Engineer: The site on the bacterial nitrogen regulatory protein P-II is mostly helical, with nonpolar side chains lying among charged ones. A binder has to cover the greasy parts without burying charges that have no partner. Ours is a nanobody, and numbering is sequential along each chain.

The target is: MIKIEAIVRTSRFEAVKDALTQIGIQGITVSEVKGCGKQKGAVEHYRGSEYEIILHPKVKIEIVTVKDNMDKIIAAIEYGARTGEIGDGKIFVSEIIEAVQVRTGQRGVGVL

The starting nanobody is: QVQLVESGGGSVQAGGSLRLSCAASGSTSSLTLMGWFRQAPGKEREGVAALLVEDGITYYADSVKGRFTVSLDNAKNTVYLQMNSLKPEDTALYYCAALRIYRDSSGRLQSRWYWGQGTQVTVSA

In silico complex, binder last:
Amino acid sequence: MIKIEAIVRTSRFEAVKDALTQIGIQGITVSEVKGCGKQKGAVEHYRGSEYEIILHPKVKIEIVTVKDNMDKIIAAIEYGARTGEIGDGKIFVSEIIEAVQVRTGQRGVGVL
Amino acid sequence: QVQLVESGGGSVQAGGSLRLSCAASGSTSSLTLMGWFRQAPGKEREGVAALLVEDGITYYADSVKGRFTVSLDNAKNTVYLQMNSLKPEDTALYYCAALRIYRDSSGRLQSRWYWGQGTQVTVSA
Repeated sequence: MIKIEAIVRTSRFEAVKDALTQIGIQGITVSEVKGCGKQKGAVEHYRGSEYEIILHPKVKIEIVTVKDNMDKIIAAIEYGARTGEIGDGKIFVSEIIEAVQVRTGQRGVGVL
Repeated sequence: QVQLVESGGGSVQAGGSLRLSCAASGSTSSLTLMGWFRQAPGKEREGVAALLVEDGITYYADSVKGRFTVSLDNAKNTVYLQMNSLKPEDTALYYCAALRIYRDSSGRLQSRWYWGQGTQVTVSA
């Protein structure tokens, strides 16, 4: 079992959602977040020691699924989210050791 | 290395049709996705239509659903975009794109995009 977390532009969320729907992915979790990418050379100095970190609105998408789905989900997210510009986002994949259905107490890939 | 060469762009009146072709050459085995992006002046590049090579599952932008069809000829390593009922808002530079997802020698997952040079599609009212 794996978890895929994608942080994408708010403007690209609908395209990503549509692509995930086309490959039959159900059970996505979506949250609105703020983040900053690489602000290399960011200047914090206005009159002394002050600095500013700018956070941008993004959408986070979380999917827990079987390992066999990894490549097609990543392809769907990259297809939907890509503009080619800095700030397109990132995709993280992590291993999930267990899933539990709260209603039944059932465990494993069958509860996804 | 993958090289992508587009053809079939041009000018057409609204309601017309065009068919874009993209021949892929080089190390084309194990590509994950092939398809088409477009960029109109002053706008972000966006996905238009694509397919998963292994599964044949297709993606379409909402603005082109029912009008455009993406297809792949595996024998020729060529992806096509049939564009029907064209509208002025379809005017853009159309790029062929391919995605390879693979694991490097350390086992890390990598994504590699390959792009064509683009072919212009212009739809006049």

Analyst: Both the structures and the binding outcomes are computational predictions, and none has been measured in an experiment. Each variant is compared with its parent, the best design so far.

Engineer: What happens with leucine in place of the nanobody's Ile57, methionine in place of Leu99 and tyrosine in place of Trp113?

Analyst: The variant ranks far worse. In the parent, Ile57 in CDR2 touches target Gln22 and Ile23. In CDR3, Leu99 meets target Ala75 and Glu78, while Trp113 hydrogen-bonds to that glutamate and lies against target Arg82. Tyrosine may not reproduce the indole's geometry, but the variant has no reliable placement to inspect.

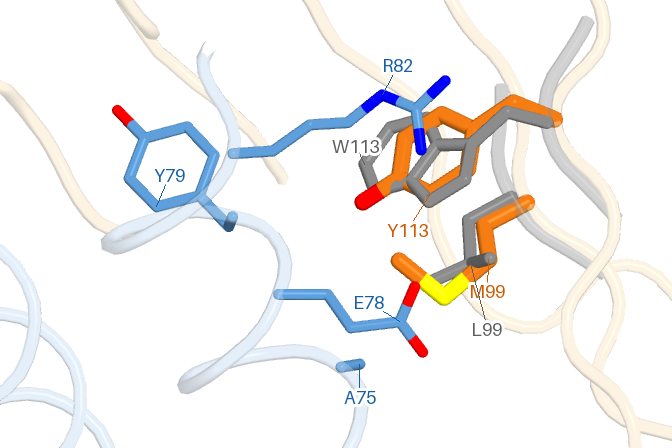
Tyrosine in place of Trp113 and methionine in place of Leu99, with old side chains gray, new ones orange and target Ala75, Glu78 and Arg82 blue. Throughout, dashed lines are the polar contacts of just the one model drawn; the text follows the consensus of the predictions, so the two can differ.

Engineer: And phenylalanine in place of Ala50, asparagine in place of Leu99 and histidine in place of Trp113?

Analyst: Computed binding drops sharply, and no convincing complex forms. Ala50 in CDR2 sits against target Tyr79, where a ring may not fit. The other mutations put smaller or more polar groups where the parent covers target Glu78.

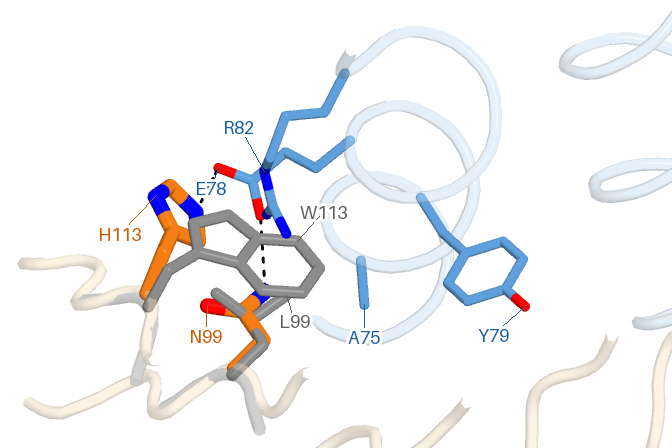
Histidine in place of Trp113 and asparagine in place of Leu99, near target Ala75, Glu78 and Arg82.

Engineer: What about arginine in place of Ser29, phenylalanine in place of Tyr59 and phenylalanine in place of Leu109?

Analyst: This ranks far better and becomes the parent. Position 59 in CDR2 still covers target Ala19, Gln22, Ile23, Ala76 and Tyr79, and position 109 in CDR3 still meets target Met70. Neither residue at 29 in CDR1 makes a lasting contact. The unchanged partners don't explain the gain, though shedding a hydroxyl may make the ring at 59 easier to bury.

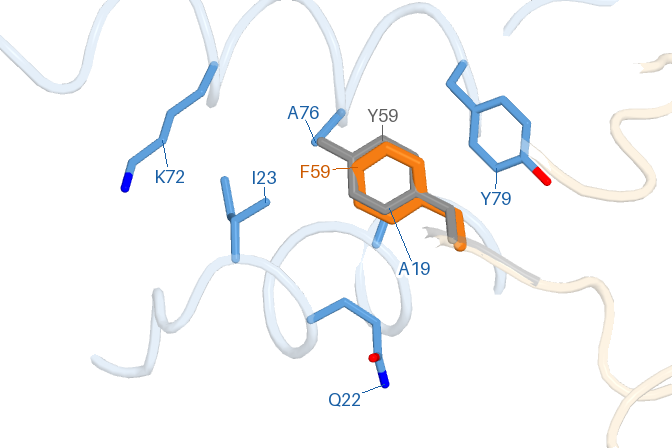
Phenylalanine in place of Tyr59, among target Ala19, Gln22, Ile23, Ala76 and Tyr79.

Engineer: How do tyrosine in place of Leu33 and arginine in place of Ile101 fare?

Analyst: They are predicted to impair binding greatly, leaving the nanobody's position uncertain. The parent's Leu33 in CDR1 rests on target Tyr79, and Ile101 in CDR3 on target Asp71, Ile74 and Ala75. Larger, more polar replacements probably fit these spots poorly.

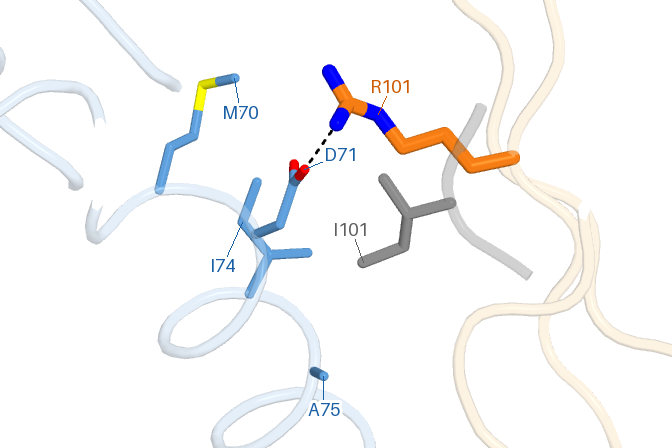
Arginine in place of Ile101, beside target Met70, Asp71, Ile74 and Ala75.

Engineer: Take isoleucine in place of Leu33 with serine in place of Phe59.

Analyst: That ranks far worse, with no dependable binding geometry. Serine is presumably too small and polar for the patch under Phe59, although altered branching at 33 could also matter.

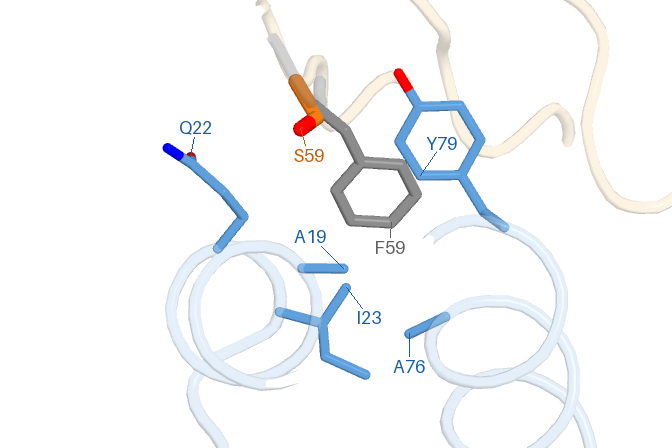
Serine in place of Phe59, facing target Ala19, Ile23 and Tyr79.

Engineer: And glycine in place of Phe59 with valine in place of Ile101?

Analyst: Computed binding falls steeply, and the model cannot settle on a complex. Both mutations remove nonpolar surface, a whole side chain at 59 and one carbon at 101, likely loosening two contact areas at once.

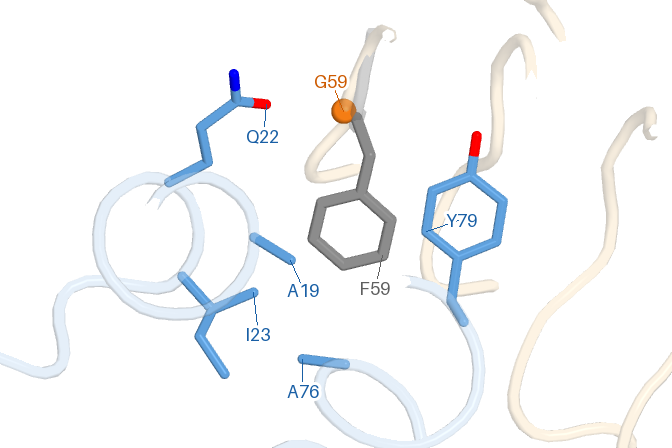
Glycine in place of Phe59, opposite target Ala19, Ile23 and Tyr79.

Engineer: What of alanine in place of Thr58, tyrosine in place of Phe59 and leucine in place of Phe109?

Analyst: The variant ranks much worse. Position 58 only grazes target Gln22 either way, Tyr59 loses the ring's contact with that glutamine, and Leu109 still meets target Met70. Two earlier mutations are undone here, suggesting that one or both phenylalanines matter, though Ala58 clouds the comparison.

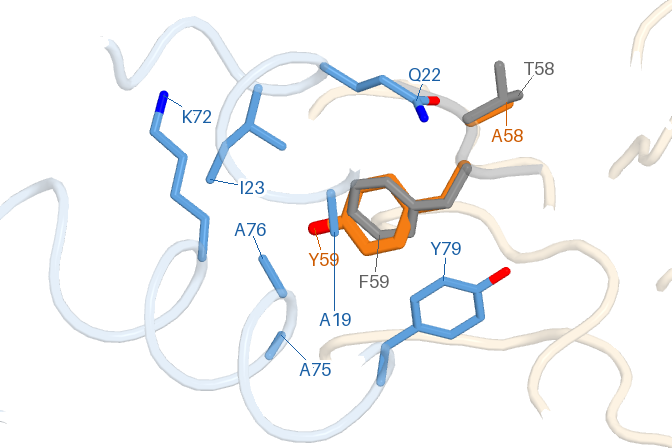
Tyrosine in place of Phe59 and alanine in place of Thr58, near target Gln22, Ile23 and Tyr79.

Engineer: Suppose we have glutamine in place of Thr58, glutamate in place of Phe59 and asparagine in place of Ser111.

Analyst: Predicted binding is severely impaired, and no trustworthy arrangement emerges. Burying a carboxylate on the largely nonpolar patch under Phe59 would be costly. Asparagine might also disturb the hydrogen bond from Ser111 in CDR3 to target Glu78.

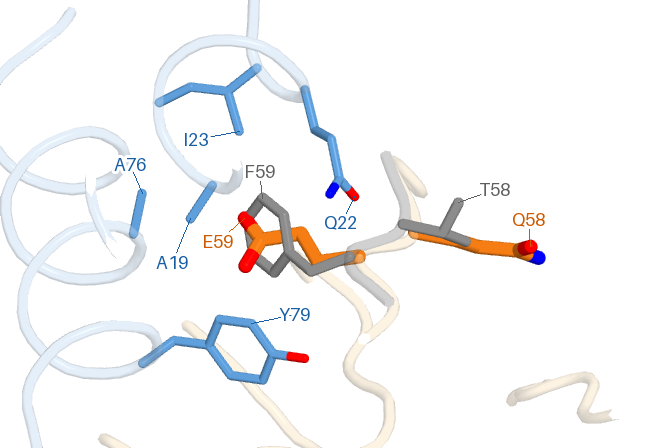
Glutamate in place of Phe59 and glutamine in place of Thr58, by target Ala19, Gln22 and Ile23.

Engineer: How about valine in place of Leu33, tyrosine in place of Ser111 and tyrosine in place of Trp113?

Analyst: It ranks far below the parent. Both hydrogen-bond donors to target Glu78 change shape, and the side chain at 33, next to target Tyr79, shortens. Without a credible modelled complex, the cause stays open.

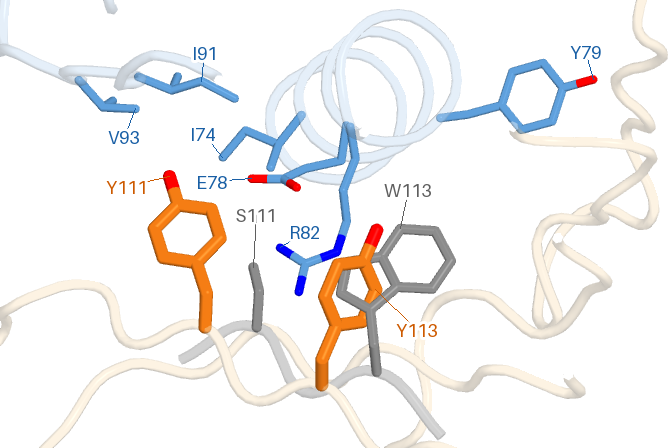
Tyrosines in place of Trp113 and Ser111, around target Ile74, Glu78 and Arg82.

Engineer: And lysine in place of Ile101 with histidine in place of Ser111?

Analyst: Computed binding goes down a long way. Lys101 gains a salt bridge to target Asp71 but gives up target Ile74 and Ala75. His111 keeps the hydrogen bond to target Glu78 and reaches Ile74, while binder Asp55 pairs with target Lys72. The new charge pairs apparently cannot replace isoleucine's fit, though histidine may carry its own cost.

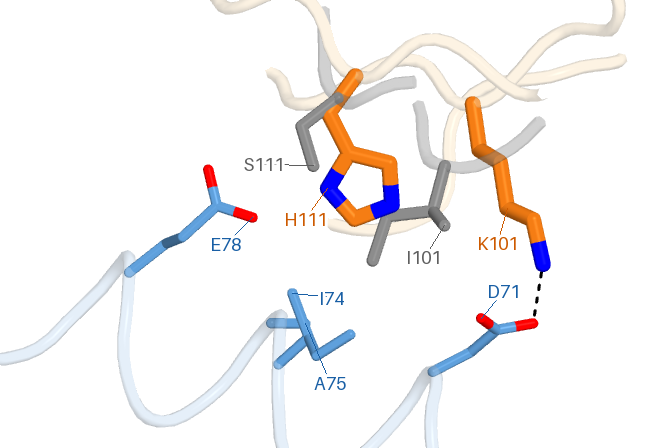
Lysine in place of Ile101 and histidine in place of Ser111, with target Asp71, Ile74, Ala75 and Glu78.

Engineer: What comes of isoleucine in place of Leu52 and valine in place of Phe59?

Analyst: The pair ranks better and is carried forward. In CDR2, Leu52 only skims the target, whereas Ile52 settles against target Lys72. Val59 keeps target Ala19, Gln22 and Tyr79 but loses Ile23 and Ala76. Binder Thr32 now meets target Asp71, and binder Asp55 bridges to Lys72. A closer fit around that lysine may outweigh the reduced cover at 59.

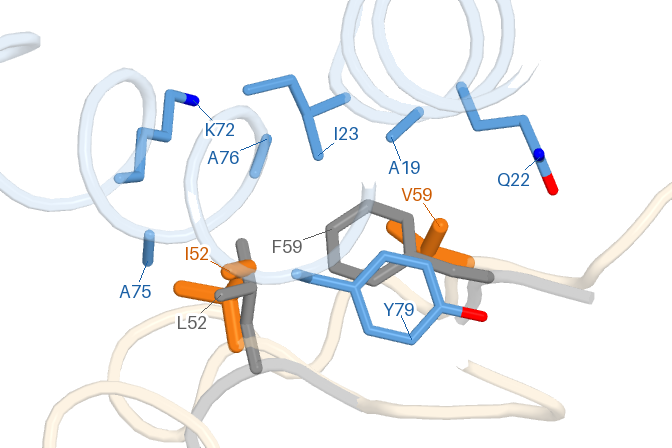
Valine in place of Phe59 and isoleucine in place of Leu52, near target Gln22, Lys72 and Tyr79.

Engineer: Then glycine in place of Val59 and leucine in place of Phe109?

Analyst: They are predicted to impair binding heavily. Gly59 loses target Ala19 and scarcely reaches Gln22 and Tyr79. Leu109 keeps target Met70 and binder Leu33 gains target Tyr79, so the uncovered patch at 59 is the more visible suspect.

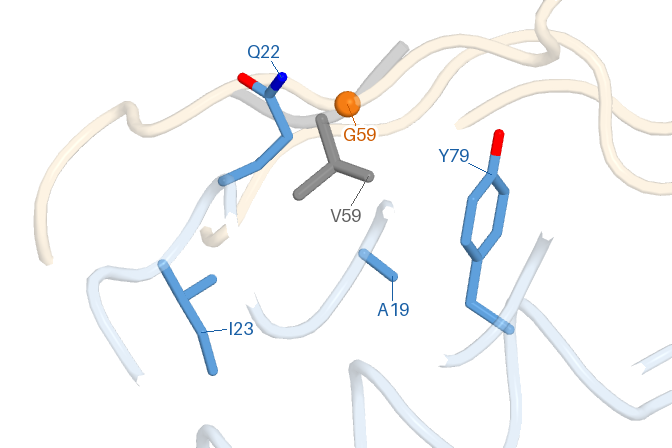
Glycine in place of Val59, across from target Ala19, Gln22 and Tyr79.

Engineer: What about phenylalanine in place of Leu31, phenylalanine in place of Val59 and leucine in place of Ser111?

Analyst: Computed binding goes up, making this the parent. Phe59 regains target Ile23 and Ala76, Leu111 lies against target Glu78 instead of hydrogen-bonding to it, and position 31 has no stable contact before or after. Binder Leu33 and Ile57 pick up target Tyr79 and Gln22, respectively. Binder Thr32 slips from target Asp71, and binder Val48 and Ala49 lose backbone hydrogen bonds to Tyr79. Broader nonpolar contact may repay those losses, but no single mutation can be credited.

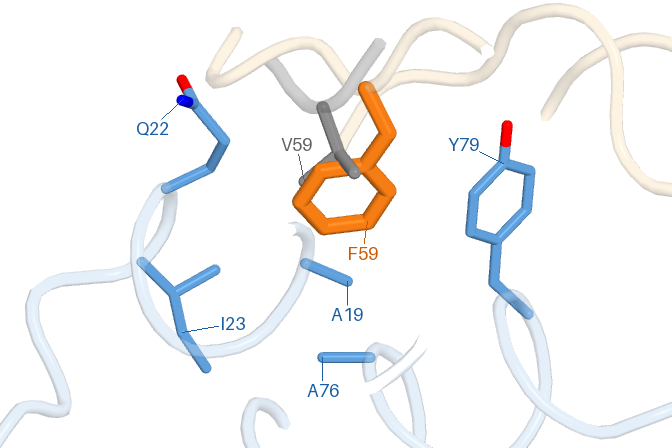
Phenylalanine in place of Val59, among target Ala19, Ile23, Ala76 and Tyr79.

Engineer: Consider serine in place of Thr32, alanine in place of Thr58 and lysine in place of Arg103.

Analyst: That variant ranks far worse. Positions 32 and 58 remain marginal contacts, but Arg103 in CDR3 has a salt bridge to target Asp71 that lysine fails to keep. Binder Phe109 also loses target Met70, although Leu99 gains target Glu78. Arginine's reach and forked tip may matter beyond its charge.

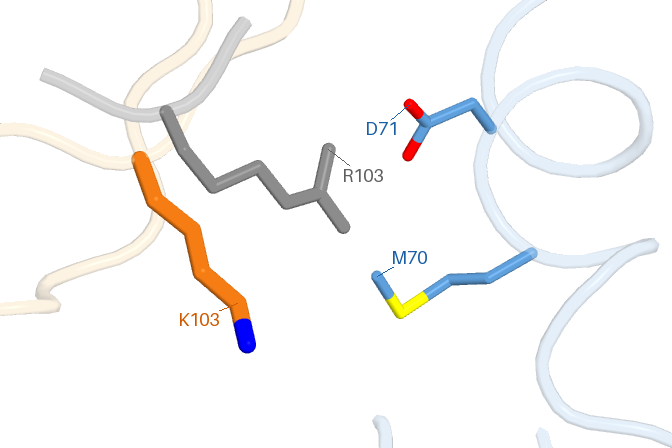
Lysine in place of Arg103, near target Met70 and Asp71.

Engineer: And isoleucine in place of Thr58, methionine in place of Phe59 and valine in place of Ile101?

Analyst: Computed binding goes down. Ile58 stays peripheral and Met59 keeps the ring's partners, but Val101 loses target Ile74 and Ala75. Binder Leu33, Ile57 and Phe109 lose contacts too. Gains between binder Thr32 and target Asp71, and from framework Glu44 and Arg45 to target Arg12, seem not to compensate.

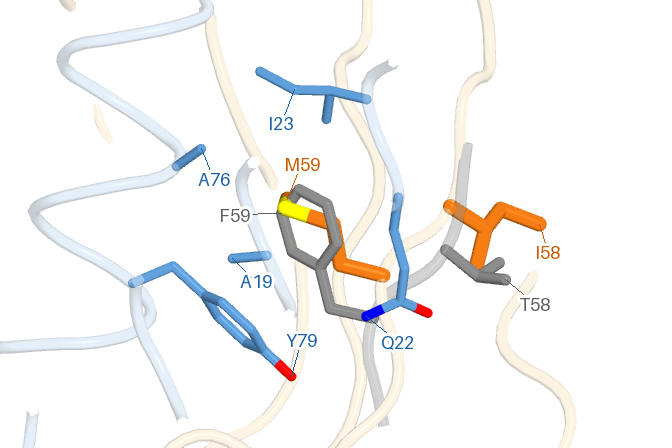
Methionine in place of Phe59 and isoleucine in place of Thr58, beside target Gln22, Ile23 and Tyr79.

Engineer: How does arginine in place of Thr58 do with tyrosine in place of Phe59?

Analyst: It ranks much worse. Arg58, like threonine, just brushes target Gln22, and Tyr59 keeps the same partners. The backbone bonds to target Tyr79 and binder Thr32's contact return, while binder Glu44 loses target Thr83 and Ile57 loses target Gln22. These mixed shifts give no clear cause, though burying the hydroxyl could contribute.

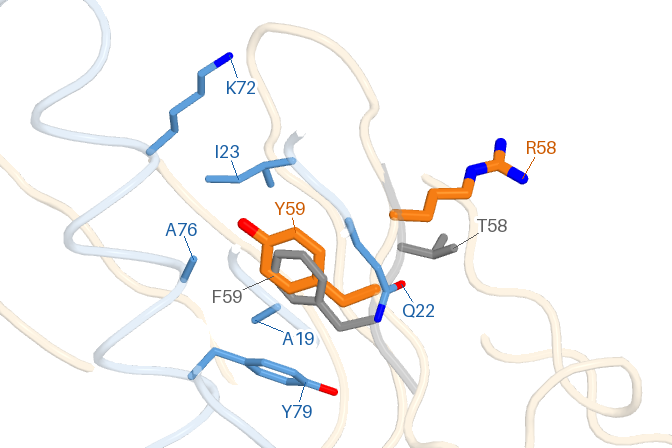
Tyrosine in place of Phe59 and arginine in place of Thr58, by target Gln22, Ile23 and Tyr79.

Engineer: What about tyrosine in place of Phe59, tyrosine in place of Arg103 and leucine in place of Phe109?

Analyst: These are predicted to impair binding greatly, and the nanobody has no secure placement. Tyrosine cannot form Arg103's salt bridge to target Asp71, and leucine offers less surface where the parent's Phe109 meets target Met70 and Ile74. Either could add to a hydroxyl penalty at 59.

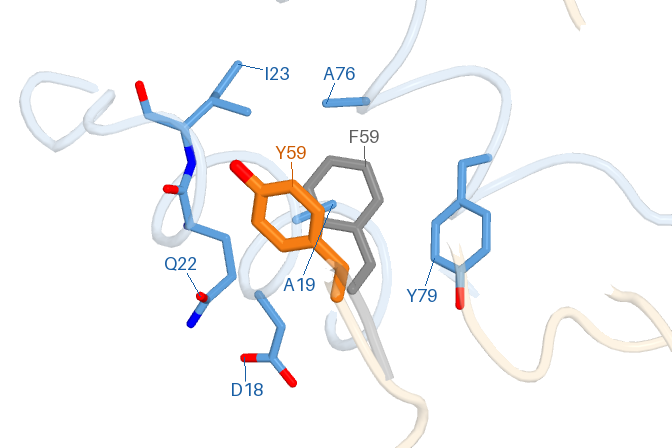
Tyrosine in place of Phe59, with the variant laid onto the parent's pose, near target Ala19, Ile23 and Tyr79.

Engineer: Take leucine in place of Ile52, tyrosine in place of Phe59 and valine in place of Ile101.

Analyst: The result ranks far worse. Positions 52 and 59 keep their partners, but Val101 again loses target Ile74 and Ala75, and binder Phe109 leaves target Met70. Binder Thr32, Leu99 and Leu111 gain contacts, apparently too little to offset the shorter side chain, the hydroxyl, or both.

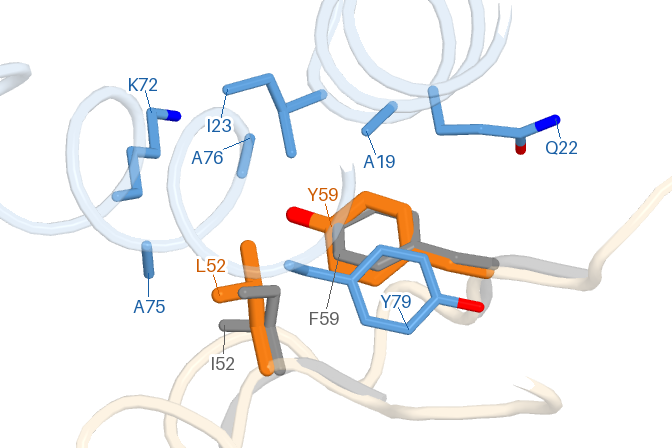
Tyrosine in place of Phe59 and leucine in place of Ile52, with target Ile23, Lys72 and Tyr79.

Engineer: And phenylalanine in place of Asp55 with tyrosine in place of Ile101?

Analyst: Computed binding plunges, with no well-defined complex. Removing Asp55 from CDR2 forfeits its salt bridge to target Lys72, and tyrosine may be too bulky for isoleucine's seat on target Asp71, Ile74 and Ala75.

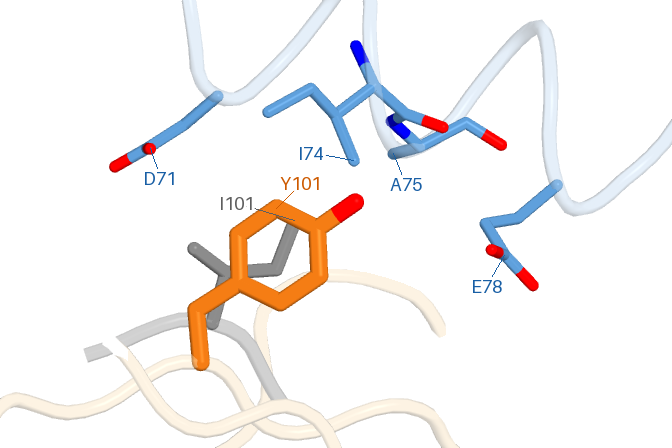
Tyrosine in place of Ile101, beside target Asp71, Ile74, Ala75 and Glu78.

Engineer: Which design ranks best overall?

Analyst: The one carrying Arg29, Phe31, Ile52, Phe59, Phe109 and Leu111. It ranks far better than the start, and its interface is predicted with confidence.

Its sequence is: QVQLVESGGGSVQAGGSLRLSCAASGSTRSFTLMGWFRQAPGKEREGVAALIVEDGITFYADSVKGRFTVSLDNAKNTVYLQMNSLKPEDTALYYCAALRIYRDSSGRFQLRWYWGQGTQVTVSA

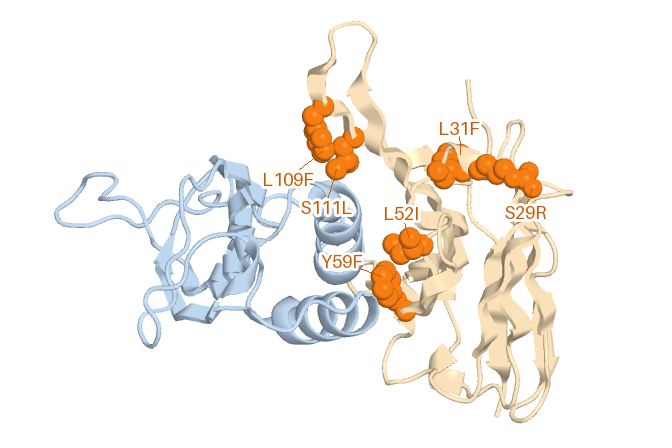
The whole final complex, with the target pale blue, the binder pale orange and side chains that differ from the start as orange spheres.

Engineer: So what does this target want from a binder?

Analyst: The predictions favor well-fitted nonpolar side chains with charge pairs alongside, though the mutations come in groups, so each preference is an inference. Binder position 59 suits a hydrophobic residue over target Ala19, Gln22, Ile23, Ala76 and Tyr79. Phenylalanine spans that patch, and valine is workable alongside Ile52. Position 101 favors isoleucine against target Ile74 and Ala75, since every variant replacing it ranks lower.

Around these, the favored design has Leu33 and Ala50 against target Tyr79, Phe109 against target Met70, and Leu111 and Trp113 over target Glu78, with the tryptophan supplying a hydrogen bond. Binder Asp55 pairs with target Lys72, and binder Arg103 with target Asp71. The predictions disfavor glycine, charge or a hydroxyl at 59, shorter, charged or aromatic residues at 101, and giving up Trp113 or either salt bridge.